Designing a minibinder for a flatworm RRM domain

A protein surface that mixes greasy side chains, charges and backbone polar groups is awkward to cover: burying the grease is favorable, but any polar group stripped of water needs a new partner. Here that problem is posed to a 63-residue minibinder by an RRM domain-containing protein from Platyhelminthes. All structures are computed, and every verdict on binding comes from a predicted interface, with nothing measured.

Target: MSVTILRIRGLPYSATADDVINFFKDVSIKGGKRGISFPQGPNGRSNGEAFIELENEDELEKAMAHHNEHMGRRYIEVFRSDEAEMKRAMGWQPERNRKEHVARLRGLPYDTDKKDIFTFFSGLDIAPNGIGLLVDHMGRCTGDAYVQFTSAEMLARAKEKHLEKIGHRWSF

Starting binder: MKIEIEAFSEEELSQSESFESFFRDFKEENGVSEENRALVLAFYLAHGGDPELIRKNFKRSFQ

The two are predicted to dock like this:
């Protein structure tokens, strides 16, 4: 009952959260940029819509006054919405799902570092900051790591290395 | 040593409102971005959602 959701349509496909904030600068968006959600189609492209969480019904009324105003060359349509509609629209965000190409590694030598993992996956595209090495209180590898790849293809190739050896090097 | 490699399932990567709040702060603190969401979620789940433990271990995982 306490969640106030606005739906807008007609956004330029290049529109950002900052563009939405500026368009609604007289309206209090709950959490600022965090209150703005951009649903995307199955192909990962913007569909020209956004959902905006507002502080309350009074802010919703202020936002509704912007119906058919311009953002650049585009008319922006503004509608009342709800959390259920927003969740349904957001439930198949392909770019978000594509960034879930994570492998779990087990059986790592206790002296494994991130460089060893980069070397093991030489030729595969690991995402920026894509290696999470689990360590104990002494800073030693627990034997587990998580590696995020840039694509499903890279993850599939990484899985082909299942049961290959790592740690032909000794780091003493 | 032979490495076991398995993909994280999409069901295991589902997350809660608690994770979203943690991840927002974690991004700013550690220089990671939205593209690292799945990795950070895996870390979050592996540490039982304990923010201090996650922050401590993330910094230590590569020096």
């Amino acid at each position: 009952m306490s969640v106030t959701i606005l739906r807008i349509r007609g956004l330029p496909y290049s529109a950002t959260a900052d563009d939405v904030i500026n368009f609604f600068k007289d309206v209090s968006i709950k959490g600022g940029k965090r209150g703005i959600s951009f649903p995307q189609g199955p192909n990962g492209r913007s569909n020209g819509e956004a959902f905006i969480e507002l502080e309350n019904e009074d802010e919703l009324e202020k936002a509704m006054a912007h119906h058919n105003e311009h953002m650049g060359r585009r008319y922006i349509e503004v509608f009342r919405s709800d959390e259920a509609e927003m969740k349904r629209a957001m439930g198949w965000q392909p770019e978000r799902n594509r960034k879930e190409h994570v492998a779990r590694l087990r059986g790592l030598p206790y002296d494994t570092d991130k460089k060893d993992i980069f070397t093991f996956f030489s030729g595969l595209d690991i995402a920026p900051n894509g290696i999470g090495l689990l360590v104990d209180h002494m800073g030693r590898c627990t034997g587990d790591a998580y590696v995020q790849f840039t694509s499903a293809e890279m993850l599939a190739r990484a899985k082909e290395k299942h049961l290959e050896k790592i740690g032909h090097r000794w780091s003493f | 040593m032979k490495i076991e490699i398995e993909a994280f399932s999409e069901e295991e990567l589902s997350q809660s409102e608690s994770f979203e709040s943690f991840f927002r702060d974690f991004k700013e603190e550690n220089g990671v971005s939205e593209e690292n969401r799945a990795l950070v979620l895996a870390f979050y789940l592996a540490h039982g959602g304990d923010p201090e433990l996650i922050r401590k271990n993330f910094k230590r995982s590569f020096q």

The starting binder cannot be placed reliably on the target. Each variant is built from, and compared with, the best design so far, called the reference.

What comes of F to L at position 8 and S to N at position 61? The modelled interface improves, and this variant becomes the reference. A definite pose emerges. Loop residue L8 pairs backbones with the target's V102 and rests against V102, R104 and Y146. In the third helix, N61 hydrogen-bonds with the target's K114 and the backbone of L133. Either change could be responsible.

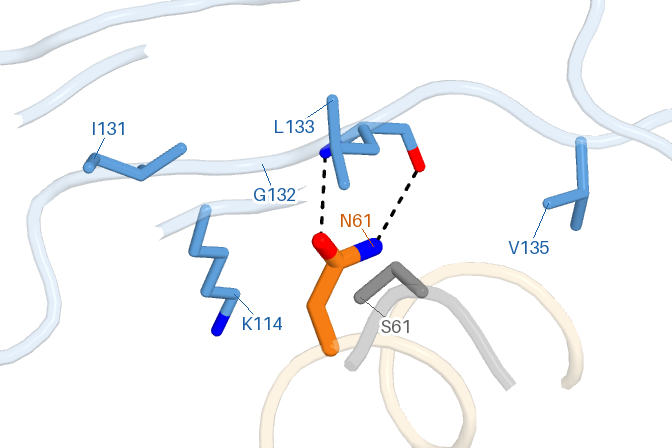
S to N at position 61 near the target's K114, G132 and L133, with the old side chain gray, the new one orange and target residues blue. Dashes in these pictures mark polar contacts in a single prediction; the discussion ignores those that don't recur across predictions.

How do I to V at position 3 and E to Y at position 4 fare? Together they improve the modelled interface, and both are carried forward. V3 retains isoleucine's contacts with the target's L105, L108, F120 and I166. Strand residue Y4 keeps a backbone bond to the target's R106 and contact with H162, while adding contact with R106 and L163. The ring's broader surface plausibly helps, though it is not tested alone.

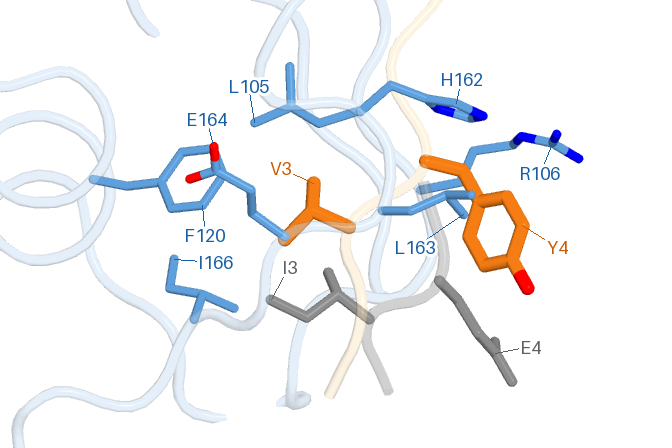
I to V at position 3 and E to Y at position 4, with the target's R106, F120, H162 and L163.

What about M to E at position 1 with L to V at position 53? The modelled interface deteriorates sharply, so the reference stays. E1 still meets the target's P109 but lacks methionine's backbone bond to I166. The shorter V53, in the third helix, no longer reaches the target's H137. Contacts weaken at both ends of the binder, so the cause is unresolved.

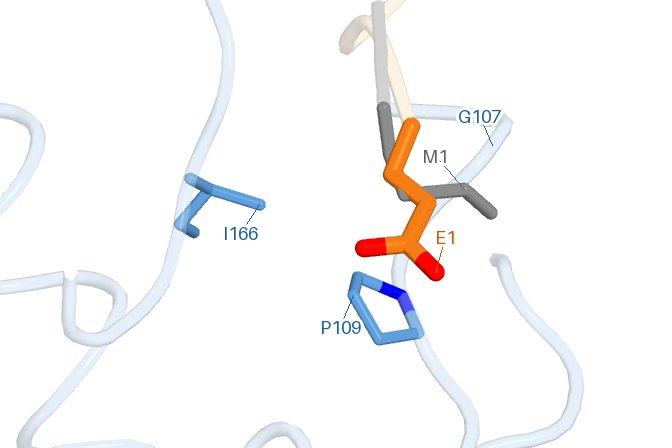
M to E at position 1, with the target's G107, P109 and I166.

What follows from I to M at position 5 and L to D at position 8? The modelled interface deteriorates so far that no reliable pose remains. Strand residue I5 normally nestles among the target's L105, F120, F121, K161 and H162. Flexible methionine may fit there less well, while aspartate puts a charge where L8 meets the target's V102 and Y146.

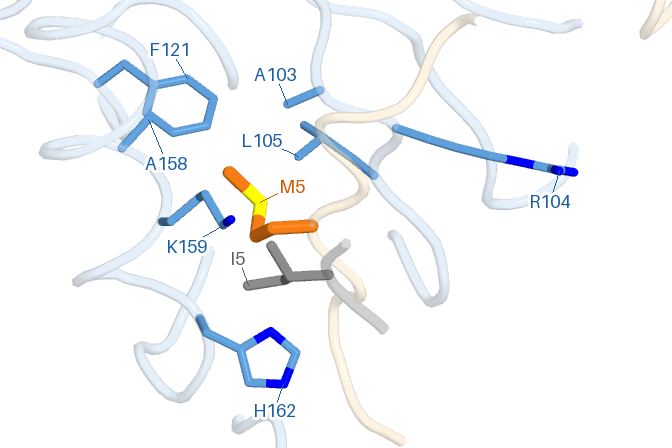
I to M at position 5, with the target's L105, F121 and H162.

How does the binder take L to Q at position 13 and R to Q at position 37? There is a large deterioration in the modelled interface. Loop residue L13 touches the target's E100 in the reference, and R37, in the second helix, forms a salt bridge with it. Neither glutamine holds a lasting contact. The binder shifts, and a new salt bridge from its E12 to the target's R104 apparently cannot offset losses that include L8's backbone pairing.

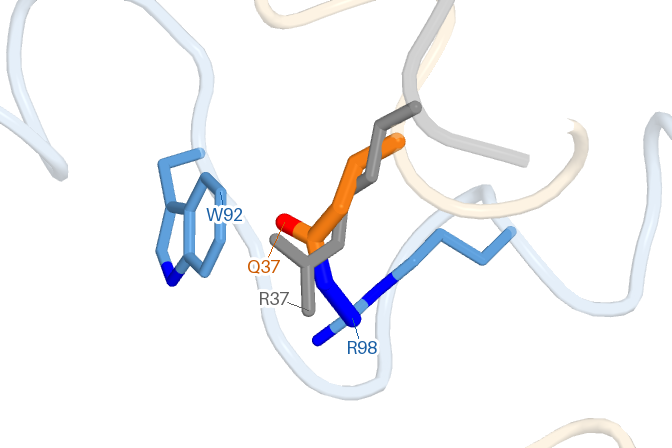
R to Q at position 37, with the old binder laid onto the new pose and the target's W92 and R98.

What does F to V at position 58 do alone? It improves the modelled interface and joins the reference. Neither side chain at this third-helix position consistently touches the target. The binder's H47 gains a hydrogen bond to the target's V135 backbone, but its A46 loses contact with Y146 and its K56 a bond to H137. The helices may settle differently; the contacts offer no clear explanation.

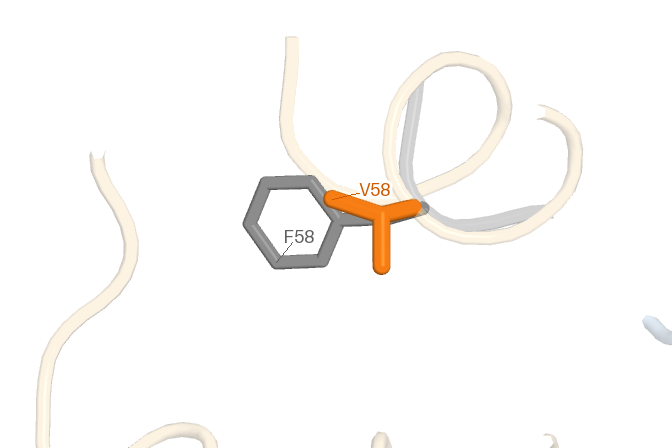
F to V at position 58, with no target residue near enough to draw.

What happens with A to D at position 38 and H to L at position 47? The modelled interface deteriorates markedly. Both sit in the second helix. A38 fits against the target's E100 and Q148, whereas D38 only grazes that area, possibly repelled by E100. L47 preserves contact with the target's L134, but its side chain cannot hydrogen-bond, and the link to V135 disappears.

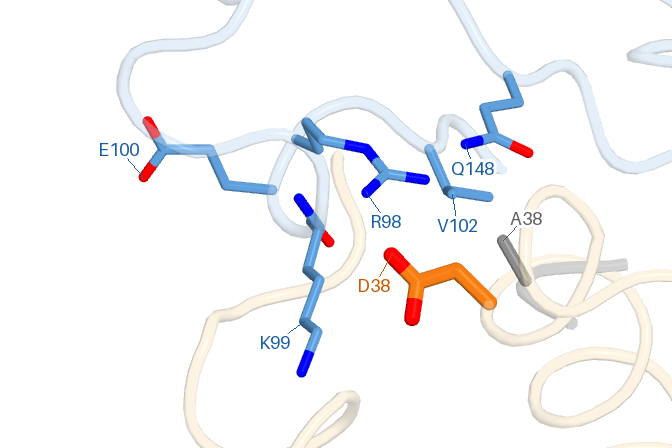
A to D at position 38, with the target's K99, E100, V102 and Q148.

And K to E at position 2 with R to K at position 60? The modelled interface is essentially unchanged, and the reference stands. Position 2 still touches the target's L163, and position 60, in the third helix, still touches V135. These contacts probably depend on the side chains' carbon stems more than their tips.

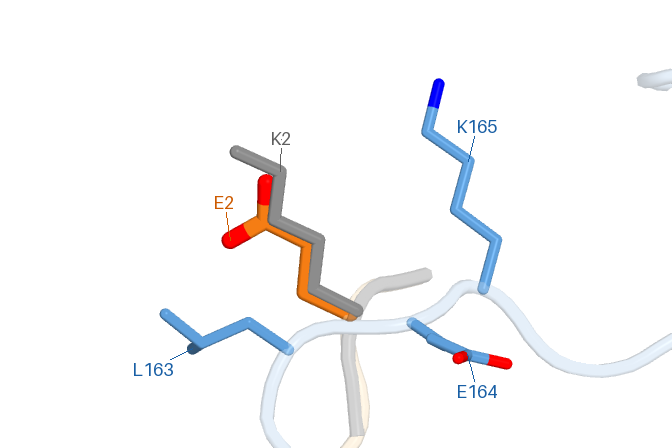
K to E at position 2, with the old binder laid onto the new pose and the target's L163, E164 and K165.

Where do V to I at position 3 and E to S at position 6 lead? The modelled interface holds level. I3 makes the same contacts as valine, and strand residue S6 keeps the backbone bond to the target's R104, which needs no particular side chain. The binder's R37 loses its salt bridge to the target's E100 without evident cost.

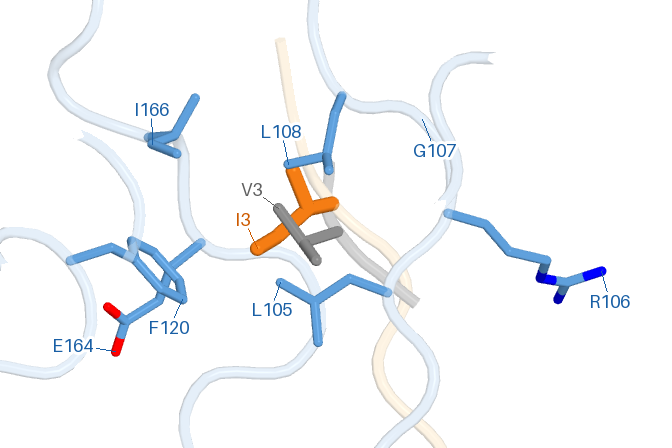
V to I at position 3, with the target's L105, L108, F120 and I166.

What results from S to R at position 14 plus A to D at position 38? A severe deterioration leaves the modelled interface without a dependable pose. Loop residue S14 only brushes the target's P94, so little contact is at stake there. Suspicion falls again on aspartate beside the target's E100, although the bulky arginine may contribute.

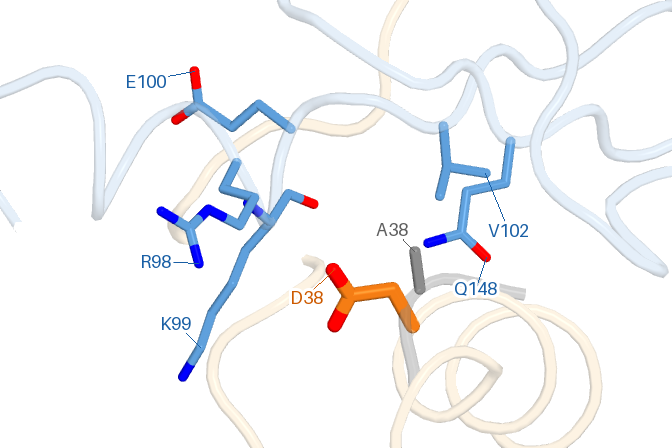
A to D at position 38, with the target's R98, E100 and Q148.

What is the effect of A to P at position 7? The modelled interface stays much the same. P7 keeps alanine's contact with the target's L155 and adds K159. Proline often disrupts strands, but the backbone bonds here come from the binder's neighboring positions 6 and 8, which may explain the tolerance.

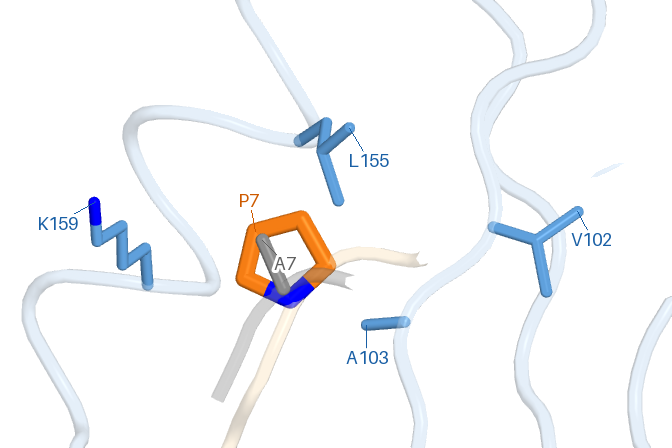
A to P at position 7, with the target's L155 and K159.

How about E to L at position 10? No appreciable change shows in the modelled interface. This loop position goes from having no persistent partner to touching the target's V102, and the binder's E6 gains a salt bridge with the target's R104. Extra contacts evidently need not strengthen predicted binding.

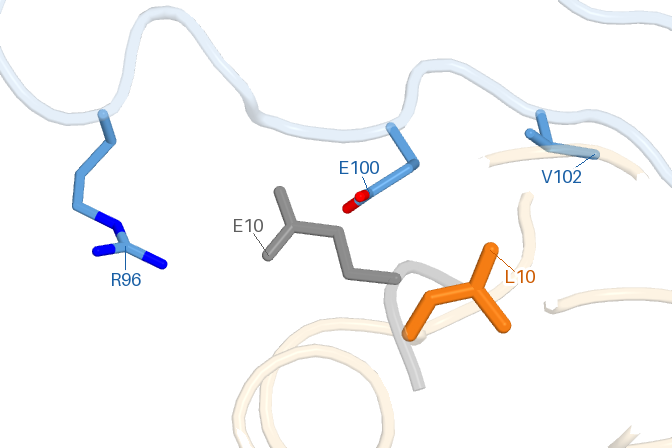
E to L at position 10, with the target's R96, E100 and V102.

What do F to L at position 26 and R to K at position 60 bring? The modelled interface holds steady, so neither is kept. Position 26, in the first helix, has no stable target contact either way, and K60 again preserves contact with the target's V135. The binder's R37 once more loses its salt bridge with little consequence.

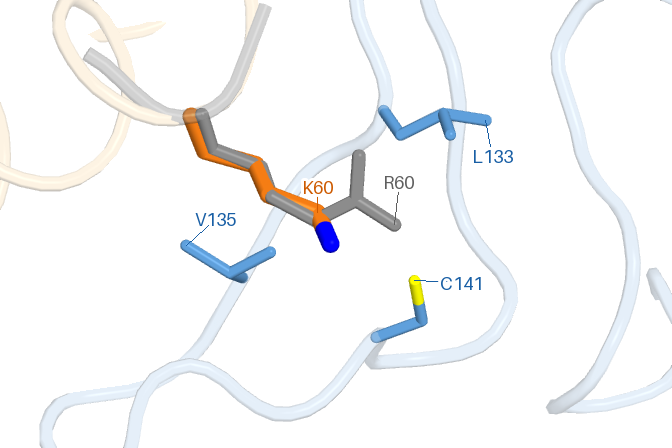
R to K at position 60, with the target's L133, V135 and C141.

How does A to D at position 38 fare alongside F to I at position 43? The modelled interface deteriorates greatly, and the binder's placement becomes uncertain. In the second helix, F43 spreads over the target's G132, L134 and Y146, a surface that isoleucine may cover poorly. Aspartate at 38 again accompanies a large loss, but it never appears alone.

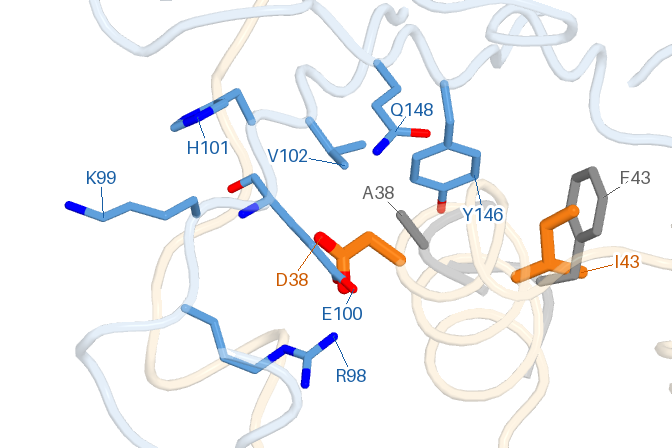
A to D at position 38 and F to I at position 43, with the variant laid onto the earlier pose and the target's E100, Y146 and Q148.

What of I to K at position 5 with N to P at position 61? Here the modelled interface deteriorates heavily, and no trustworthy pose is found. Lysine brings a charge to the greasy hollow by the target's L105, F120 and F121. Proline removes asparagine's hydrogen-bonding side chain and may distort the third helix. Either could be enough.

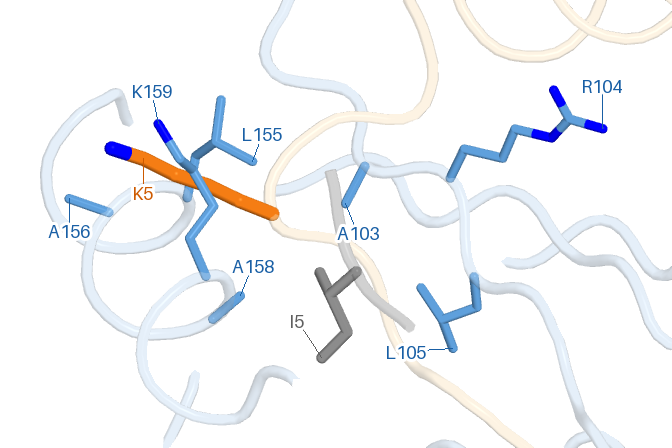
I to K at position 5, with the variant laid onto the earlier pose and the target's L105, A158 and K159.

What happens with E to Y at position 10 and N to Y at position 61? The modelled interface deteriorates substantially. Y10 makes only glancing contact with the target's E100. Y61 leans on the target's V135, giving up the bonds to K114 and L133, and the binder's H47 and L53 lose contacts too. The ring probably suits asparagine's niche poorly, though position 10 may share the blame.

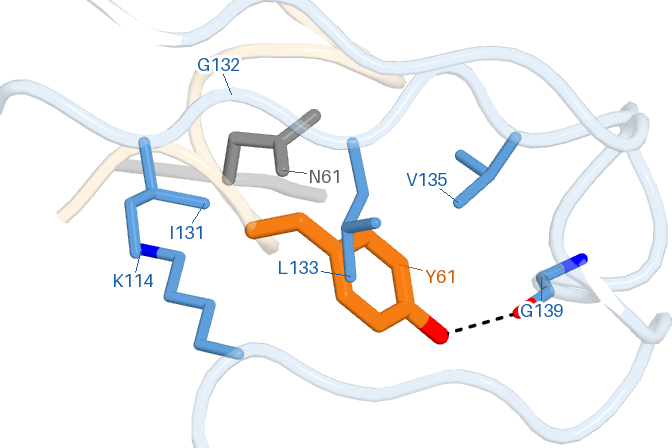
N to Y at position 61, with the target's K114, L133 and V135.

The best design carries V3, Y4, L8, V58 and N61, and its modelled interface is confidently placed and greatly improved over the start.

Final binder: MKVYIEALSEEELSQSESFESFFRDFKEENGVSEENRALVLAFYLAHGGDPELIRKNVKRNFQ

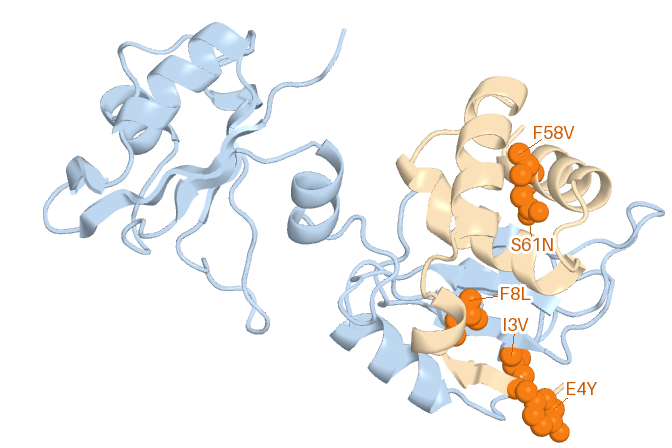
The final complex, with the target pale blue, the binder pale orange and side chains that differ from the start as orange spheres.

The predictions favor a binder whose opening stretch pairs backbones with the target's V102, R104 and R106. Along it, they favor valine or isoleucine at 3 and isoleucine at 5 for the greasy patch around the target's L105 and F120, tyrosine at 4, and leucine at 8. In the helices, they favor small, neutral A38 by the target's E100, aromatic F43 over L134 and Y146, and polar H47 and N61 to meet the backbone of V135 and L133. V58 is preferred to phenylalanine for unclear reasons.

Binder positions 2, 6, 7 and 60 tolerate the replacements tried. The predictions argue against charge at 5, 8 or 38, against proline or tyrosine at 61, and for keeping M1, L13, R37 and L53, although all these warnings rest on paired changes.